A nanobody against the FHA domain-containing protein: reading an interface one replacement at a time

The target is a bacterial FHA domain-containing protein; FHA domains are best known for recognising phosphothreonine in partner proteins. The binder is a nanobody, a single antibody domain that grips through three variable loops. The chemical problem is a divided surface. A greasy edge strand, rich in alanine, valine, leucine and proline, lies beside loops that carry several acidic residues, a histidine and an exposed phenylalanine, with an arginine near the strand. A binder must cover the greasy part while pairing its charges correctly around it. Every structure and every verdict on binding given here is computed, and none has been measured in a laboratory.

Target sequence: MRGRLIVQATQAVLPLPVGRSEVFIGREDPVSNVFPDIDLTDHGGDEGGVSRRHARIFVQGGQLYLEDLNSTNFTYVNQQKLTPGQPHPLSNGDEIRFGRVKLTFSM
Starting nanobody sequence: QVQLVESGGGLVQAGGSLRLSCAASGFTGRLRDSYWYRQAPGKEREWVAAIVGRNGSTEYADSVKGRFTISRDNAKNTVYLQMNSLKPEDTAVYYCYVPRRGGYWGQGTQVTVSA

Residues are numbered sequentially along each chain, not by an antibody scheme. In the starting model, the binder's Tyr35 covers the target's Ala12 and Val13, its Glu59 pairs with the target's Arg4, and its Arg32 pairs with the target's Glu28 and Asp39. The starting nanobody is the first current lead, and each step below is compared with the lead of that moment.

The first step puts tyrosine in place of Asp33, in the first binding loop. The variant shows much poorer predicted binding, and the lead stays. Asp33 hydrogen-bonds to the target's His43 and lies against it, though it also sits near the like-charged Asp42. The variant has no reliable modelled placement, so its new contacts cannot be read. A likely reason is that tyrosine, large and uncharged, cannot replace a small acid beside the histidine.

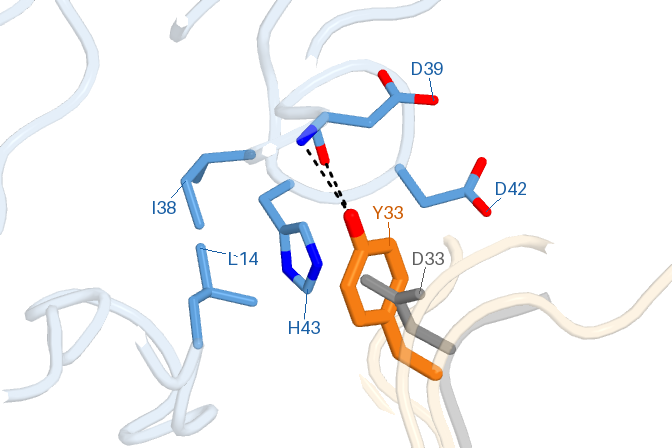
Tyrosine in place of Asp33 (new side chain orange, old one gray), with the target's Leu14, Ile38, Asp39, Asp42 and His43 in blue. Throughout, dashed lines are the polar contacts of just the one model drawn; the text counts only contacts that most of the models share.

The next step combines leucine in place of Tyr35 with leucine in place of Arg100, in the third loop. With this pair, the predicted hold of the binder on the target loosens greatly, and the lead stays. Tyr35 touches the target's Ala12, Val13 and His43 and hydrogen-bonds to the backbone of Val13; Arg100 lies against Asp42. The variant's pose is too uncertain to interpret. Leucine offers neither a hydroxyl nor a charge, which may explain the loss, but the pair cannot be separated here.

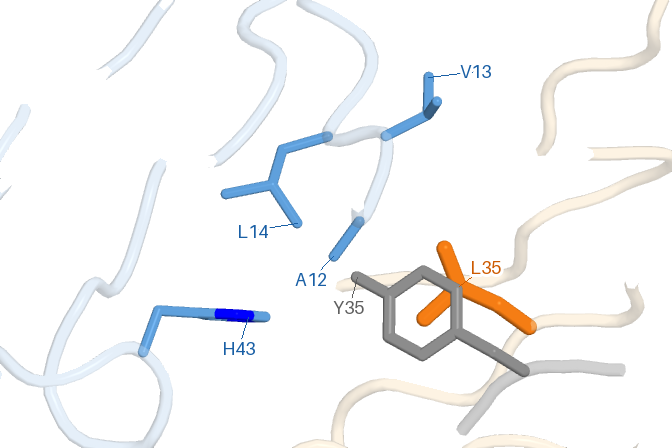
Leucine in place of Tyr35, with the target's Ala12, Val13, Leu14 and His43.

Three replacements follow together: isoleucine in place of Gly29, alanine in place of Ser57, and serine in place of Arg100. The binder's predicted grip on the target is thereby tightened, and the triple variant becomes the current lead. Positions 29 and 57 have no steady target contact before or after, and Ser100 has only a slight one with Asp42. Elsewhere, the binder's Arg30 gains salt bridges with the target's Glu28 and Asp42, while Asp33 no longer lies against His43. The new charge pairs may help, but no single replacement can be credited.

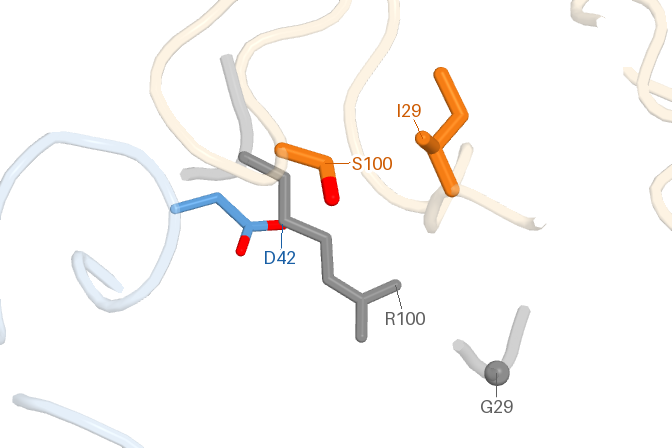
Serine in place of Arg100 and isoleucine in place of Gly29, with the target's Asp42.

Now threonine takes the place of Asn55, in the second loop. Mutation: threonine for Asn55; predicted binding: greatly improved relative to the current lead, so it is carried forward. Asn55 has no steady contact, whereas Thr55 rests against the target's Pro17 and Asp37. Nearby, Val52 now meets Leu14 and Arg54 meets Asp37. Arg32 gains a salt bridge with Asp42 but loses the one with Glu28, and both of Arg30's bridges disappear. Threonine's methyl group probably suits the proline better than asparagine's polar amide.

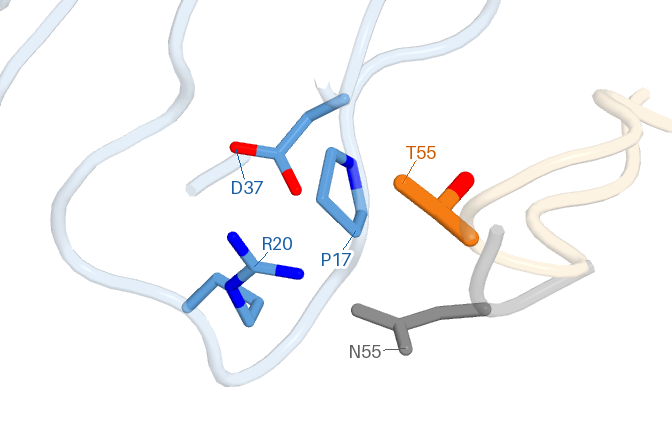
Threonine in place of Asn55, with the target's Pro17, Arg20 and Asp37.

The following step joins glycine in place of Leu31 with serine in place of Gly102. Probably, this pair leaves the binder holding the target far less tightly, and the lead stays. Neither position has a steady target contact in either model. The changes appear elsewhere: Val52 loses Leu14, Arg54 loses Asp37 and Thr55 loses Pro17. Tyr37 gains a hydrogen bond to the backbone of the target's Thr10, but Lys65 comes near the like-charged Arg4. The second loop's weaker contacts fit the result, though they do not show which replacement is responsible.

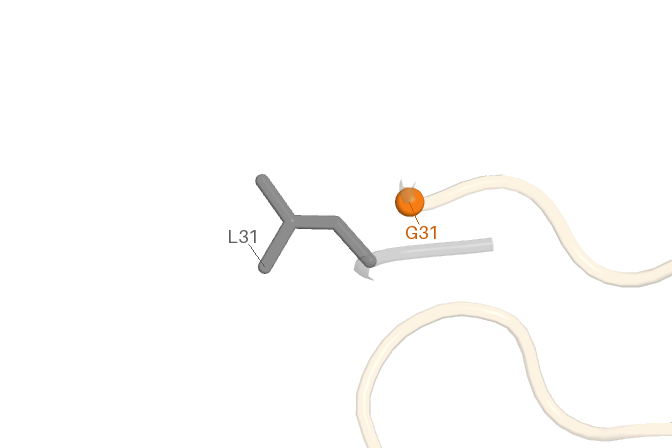
Glycine in place of Leu31, with no target residue close enough to be drawn.

Another triple change places valine at Tyr35, asparagine at Ser100 and phenylalanine at Arg101. The computed interface is likely much worse than that of the current lead, which stays. Before the change, Tyr35 covers Ala12 and Val13 and hydrogen-bonds to the backbone of Val13, Ser100 grazes Asp42, and Arg101 forms a salt bridge with the target's Glu47. No trustworthy placement emerges for the variant. Lost hydroxyl and lost charge are both plausible causes, and the combination does not separate them.

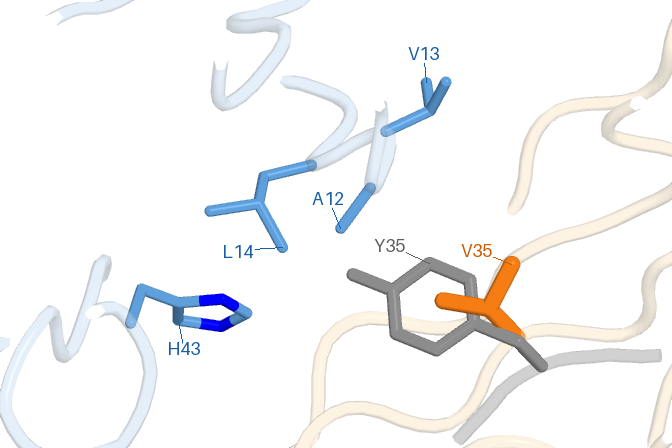
Valine in place of Tyr35, with the target's Ala12, Val13, Leu14 and His43.

Serine in place of Gly102 is next tried alone. The variant shows poorer predicted binding, by a plain rather than a large margin, and the lead stays. Position 102, in the third loop, has no steady target contact with either residue, and no other contact changes. The contacts therefore do not explain the result. It does suggest that this serine contributed to the earlier failure with glycine at position 31.

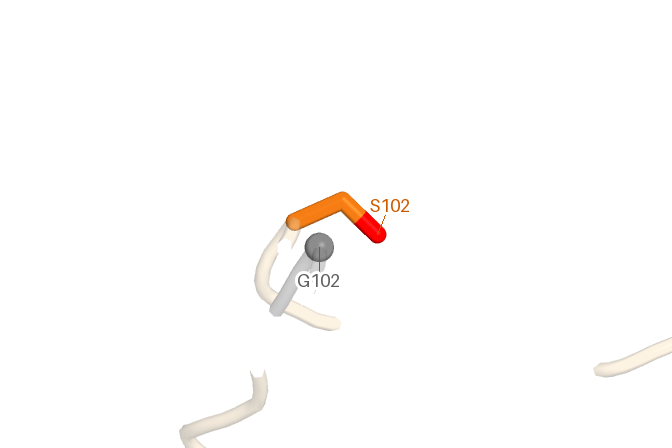
Serine in place of Gly102, with no target residue close enough to be drawn.

Glycine then replaces Pro99, also in the third loop. With this replacement, the binder's predicted hold on the target loosens greatly, and the lead stays. Pro99 lies against the target's Asp42 and His43; Gly99 only grazes Asp42. The backbone of Ser100 gains a hydrogen bond to Asp42, but Arg101 loses its salt bridge with Glu47. Glycine has no side chain with which to cover the histidine, which probably accounts for part of the loss.

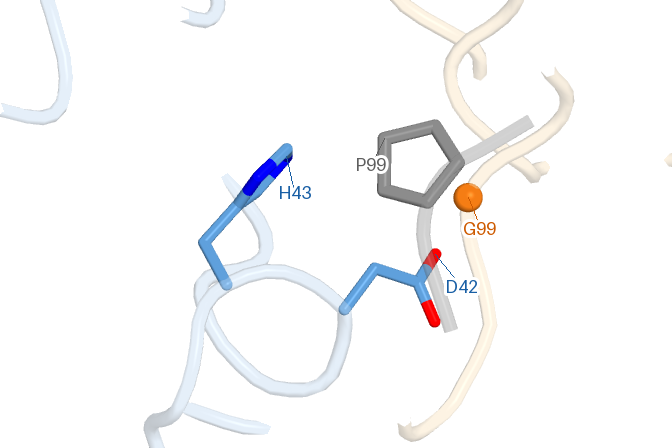
Glycine in place of Pro99, with the target's Asp42 and His43.

Glycine in place of Leu31 returns, now with arginine in place of Ser100. The binder's predicted grip on the target is thereby tightened, and this variant becomes the current lead. Position 31 still makes no steady contact. Arg100 lies against Asp42, where serine had only grazed it, while Pro99 gives up Asp42 and Arg101 gives up its salt bridge with Glu47. A positive side chain beside an acid is a reasonable explanation, but the share owed to Gly31 is unknown.

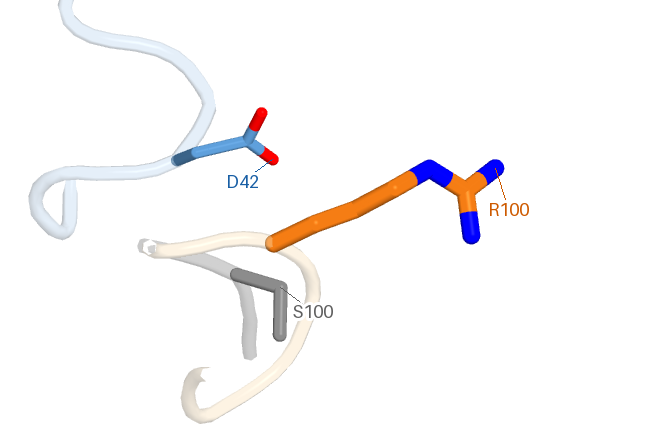
Arginine in place of Ser100, with the target's Asp42.

The next replacement is glutamine for Pro99. Mutation: glutamine for Pro99; predicted binding: greatly weakened relative to the current lead, which stays. Proline touches only His43 in this lead. Glutamine touches both His43 and Asp42, and its side chain hydrogen-bonds to the backbone of Asp42. Even so, Glu59 loses contact with Val13 and Arg100 loses Asp42. The local gain apparently does not repay the losses around it, perhaps because a longer, polar side chain disturbs its neighbours.

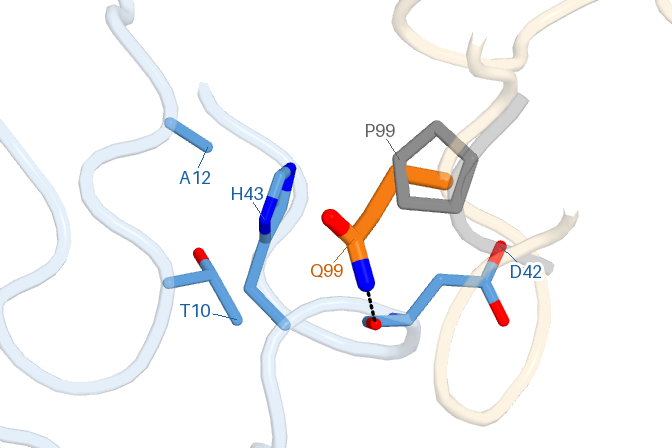
Glutamine in place of Pro99, with the target's Thr10, Ala12, Asp42 and His43.

Glycine is now placed at Thr55. Probably, this leaves the binder holding the target far less tightly, and the lead stays. Thr55 rests against Pro17 and Asp37, and glycine makes no steady contact. Val52 also loses Leu14, Arg54 loses Asp37 and Ala57 loses Pro15, while Arg32 gains a salt bridge with Glu28. Without a side chain, position 55 probably cannot cover the proline, and the rest of the second loop loosens with it.

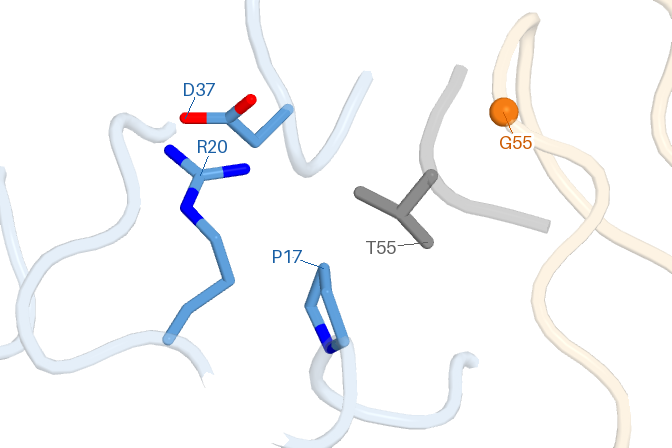
Glycine in place of Thr55, with the target's Pro17, Arg20 and Asp37.

Methionine replaces Glu59, at the end of the second loop. The computed interface is likely much worse than that of the current lead, which stays. Glu59 forms a salt bridge with the target's Arg4 and also touches Val13 and Pro15. The variant has no dependable pose. Methionine could still offer greasy surface, but it carries no charge to pair with the arginine, and that is the likely cost.

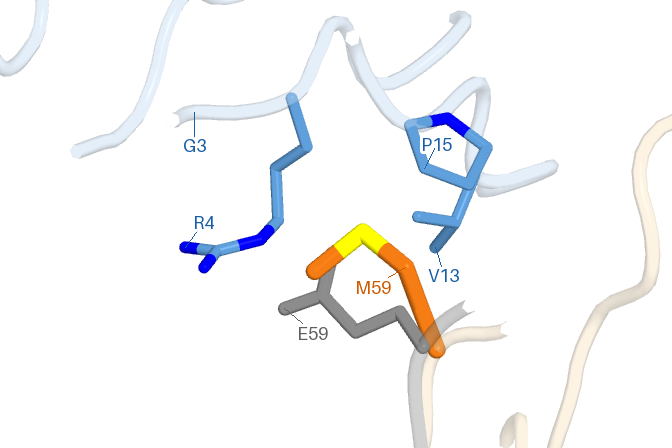
Methionine in place of Glu59, with the target's Gly3, Arg4, Val13 and Pro15.

Three replacements come together: leucine for Ala57, phenylalanine for Thr58 and histidine for Pro99. The variant shows much poorer predicted binding, and the lead stays. Ala57 now fits against Pro15 and Pro17, Thr58 grazes Pro15, and Pro99 covers His43. The variant's placement is unreliable. Larger side chains may crowd the prolines, but the three effects cannot be told apart.

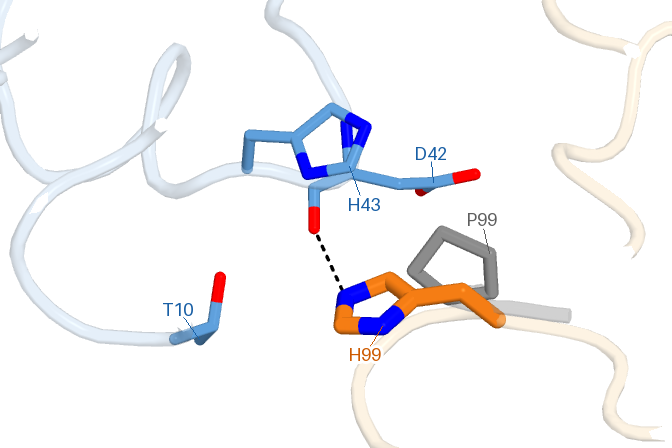
Histidine in place of Pro99, with the target's Thr10, Asp42 and His43.

Another set places valine at Tyr35, phenylalanine at Arg54 and isoleucine at Ala57. With these replacements, the predicted hold on the target loosens greatly, and the lead stays. Arg54 pairs with Glu28 and lies against Phe35 and Asp37; Tyr35 and Ala57 hold the strand and the prolines as before. Again the model settles on no clear pose. The set removes a hydroxyl and a positive charge and adds bulk, any of which could contribute.

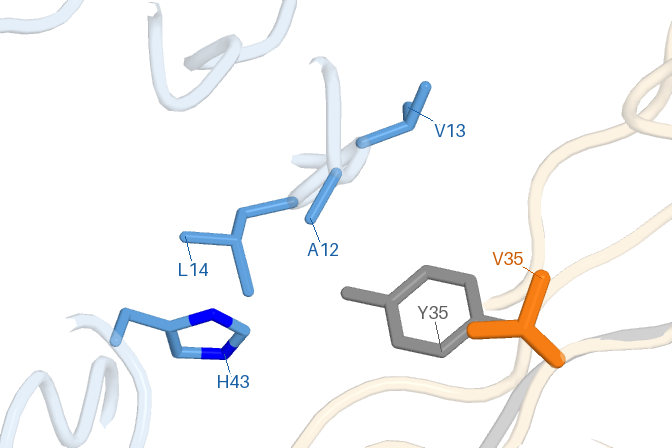
Valine in place of Tyr35, with the target's Ala12, Val13, Leu14 and His43.

Tyrosine in place of Arg54 is tried alone. The binder's predicted grip on the target is thereby loosened, plainly but not drastically, and the lead stays. Tyr54 keeps its contact with Phe35 but loses the salt bridge with Glu28 and the contact with Asp37, which Thr55 also loses. Arg32 picks up a bridge to Glu28, and Pro99 touches Asp42. An aromatic ring suits the phenylalanine, but it probably cannot make up for a positive charge between two acids.

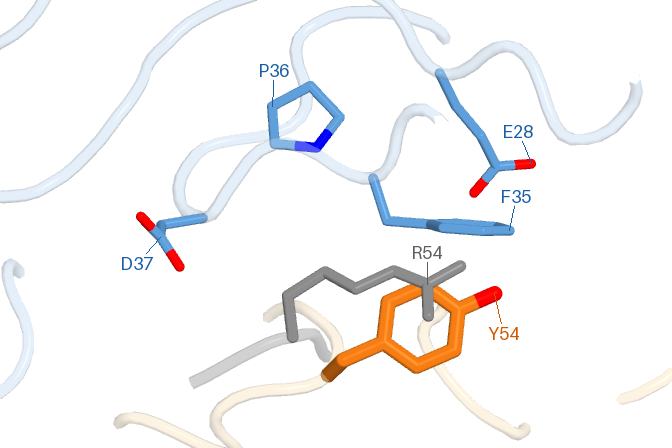
Tyrosine in place of Arg54, with the target's Glu28, Phe35, Pro36 and Asp37.

Leucine in place of Tyr35 is also tested by itself. Mutation: leucine for Tyr35; predicted binding: greatly weakened relative to the current lead, which stays. Leucine still covers Ala12 and Val13 but makes no hydrogen bond to the backbone of Val13. Asp33 gains Leu14, Tyr37 gains a hydrogen bond to the backbone of Gln11, and Pro99 gains Asp42, while Glu59 loses Val13. The missing hydroxyl is the likeliest reason, since the greasy contact survives.

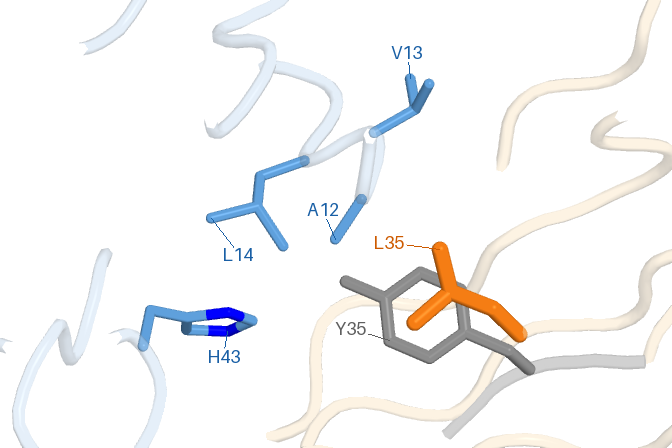
Leucine in place of Tyr35, with the target's Ala12, Val13, Leu14 and His43.

A further step combines phenylalanine for Tyr35, arginine for Thr58 and glutamine for Glu59. Probably, this leaves the binder holding the target far less tightly, and the lead stays. No reliable pose is available. Phenylalanine keeps the ring but not the hydroxyl, and glutamine keeps polarity but not the charge that pairs with Arg4. Either loss could matter, and the set does not separate them from the new arginine.

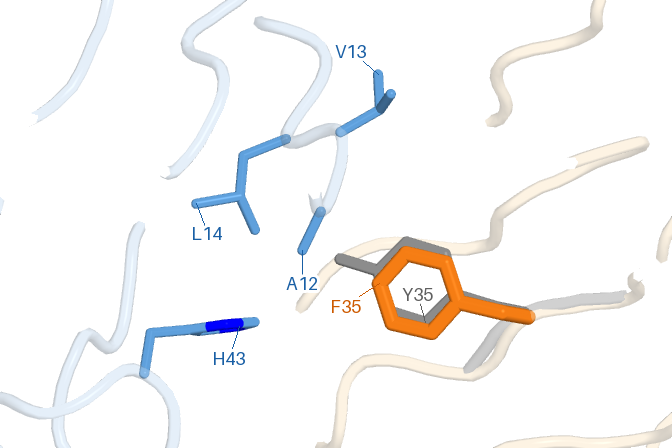
Phenylalanine in place of Tyr35, with the target's Ala12, Val13, Leu14 and His43.

The overall best is therefore the variant that brought in Gly31 and Arg100. It differs from the starting nanobody by Ile29, Gly31, Thr55 and Ala57, with arginine restored at position 100, and its predicted binding is far better than the start's.

Best nanobody sequence: QVQLVESGGGLVQAGGSLRLSCAASGFTIRGRDSYWYRQAPGKEREWVAAIVGRTGATEYADSVKGRFTISRDNAKNTVYLQMNSLKPEDTAVYYCYVPRRGGYWGQGTQVTVSA

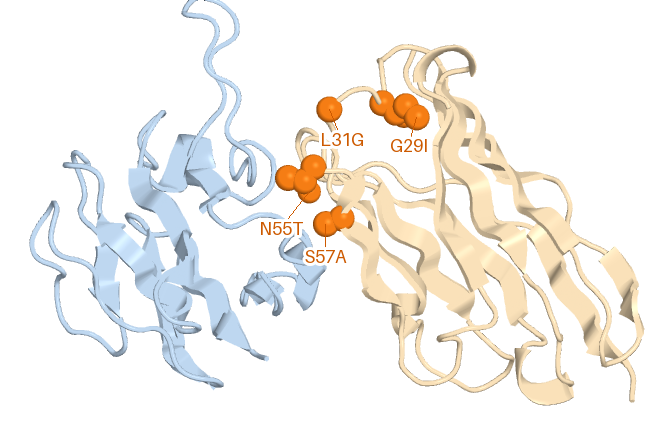
The whole complex, target pale blue and binder pale orange, with the side chains that differ from the start as orange spheres.

What this target wants, as far as the predictions favor anything, is a greasy centre ringed by matched charges. At position 35, against Ala12 and Val13, they favor tyrosine: leucine alone keeps the greasy contact yet fails, and valine and phenylalanine fail in company. At 59, they favor glutamate facing Arg4; methionine alone fails, and glutamine fails within a set. At 54, arginine serves Glu28, Asp37 and Phe35 better than tyrosine does. At 55, a small side chain with a methyl group, threonine, surpasses both asparagine and glycine beside Pro17. At 33, aspartate is favored over tyrosine near His43, and at 99, proline over glycine and glutamine.

Other lessons are less certain. Alanine at 57 fits against Pro15 and Pro17, and bulkier residues there appear only in failing sets. Arginine at 100 suits Asp42, yet serine also belonged to an improved set. Gly102 is best left alone, for reasons the contacts do not reveal, and the separate effects of Ile29 and Gly31 remain unknown. The predictions warn most clearly against giving up the tyrosine hydroxyl or the charge facing Arg4, and against judging a replacement by its own new contacts while its neighbours lose theirs.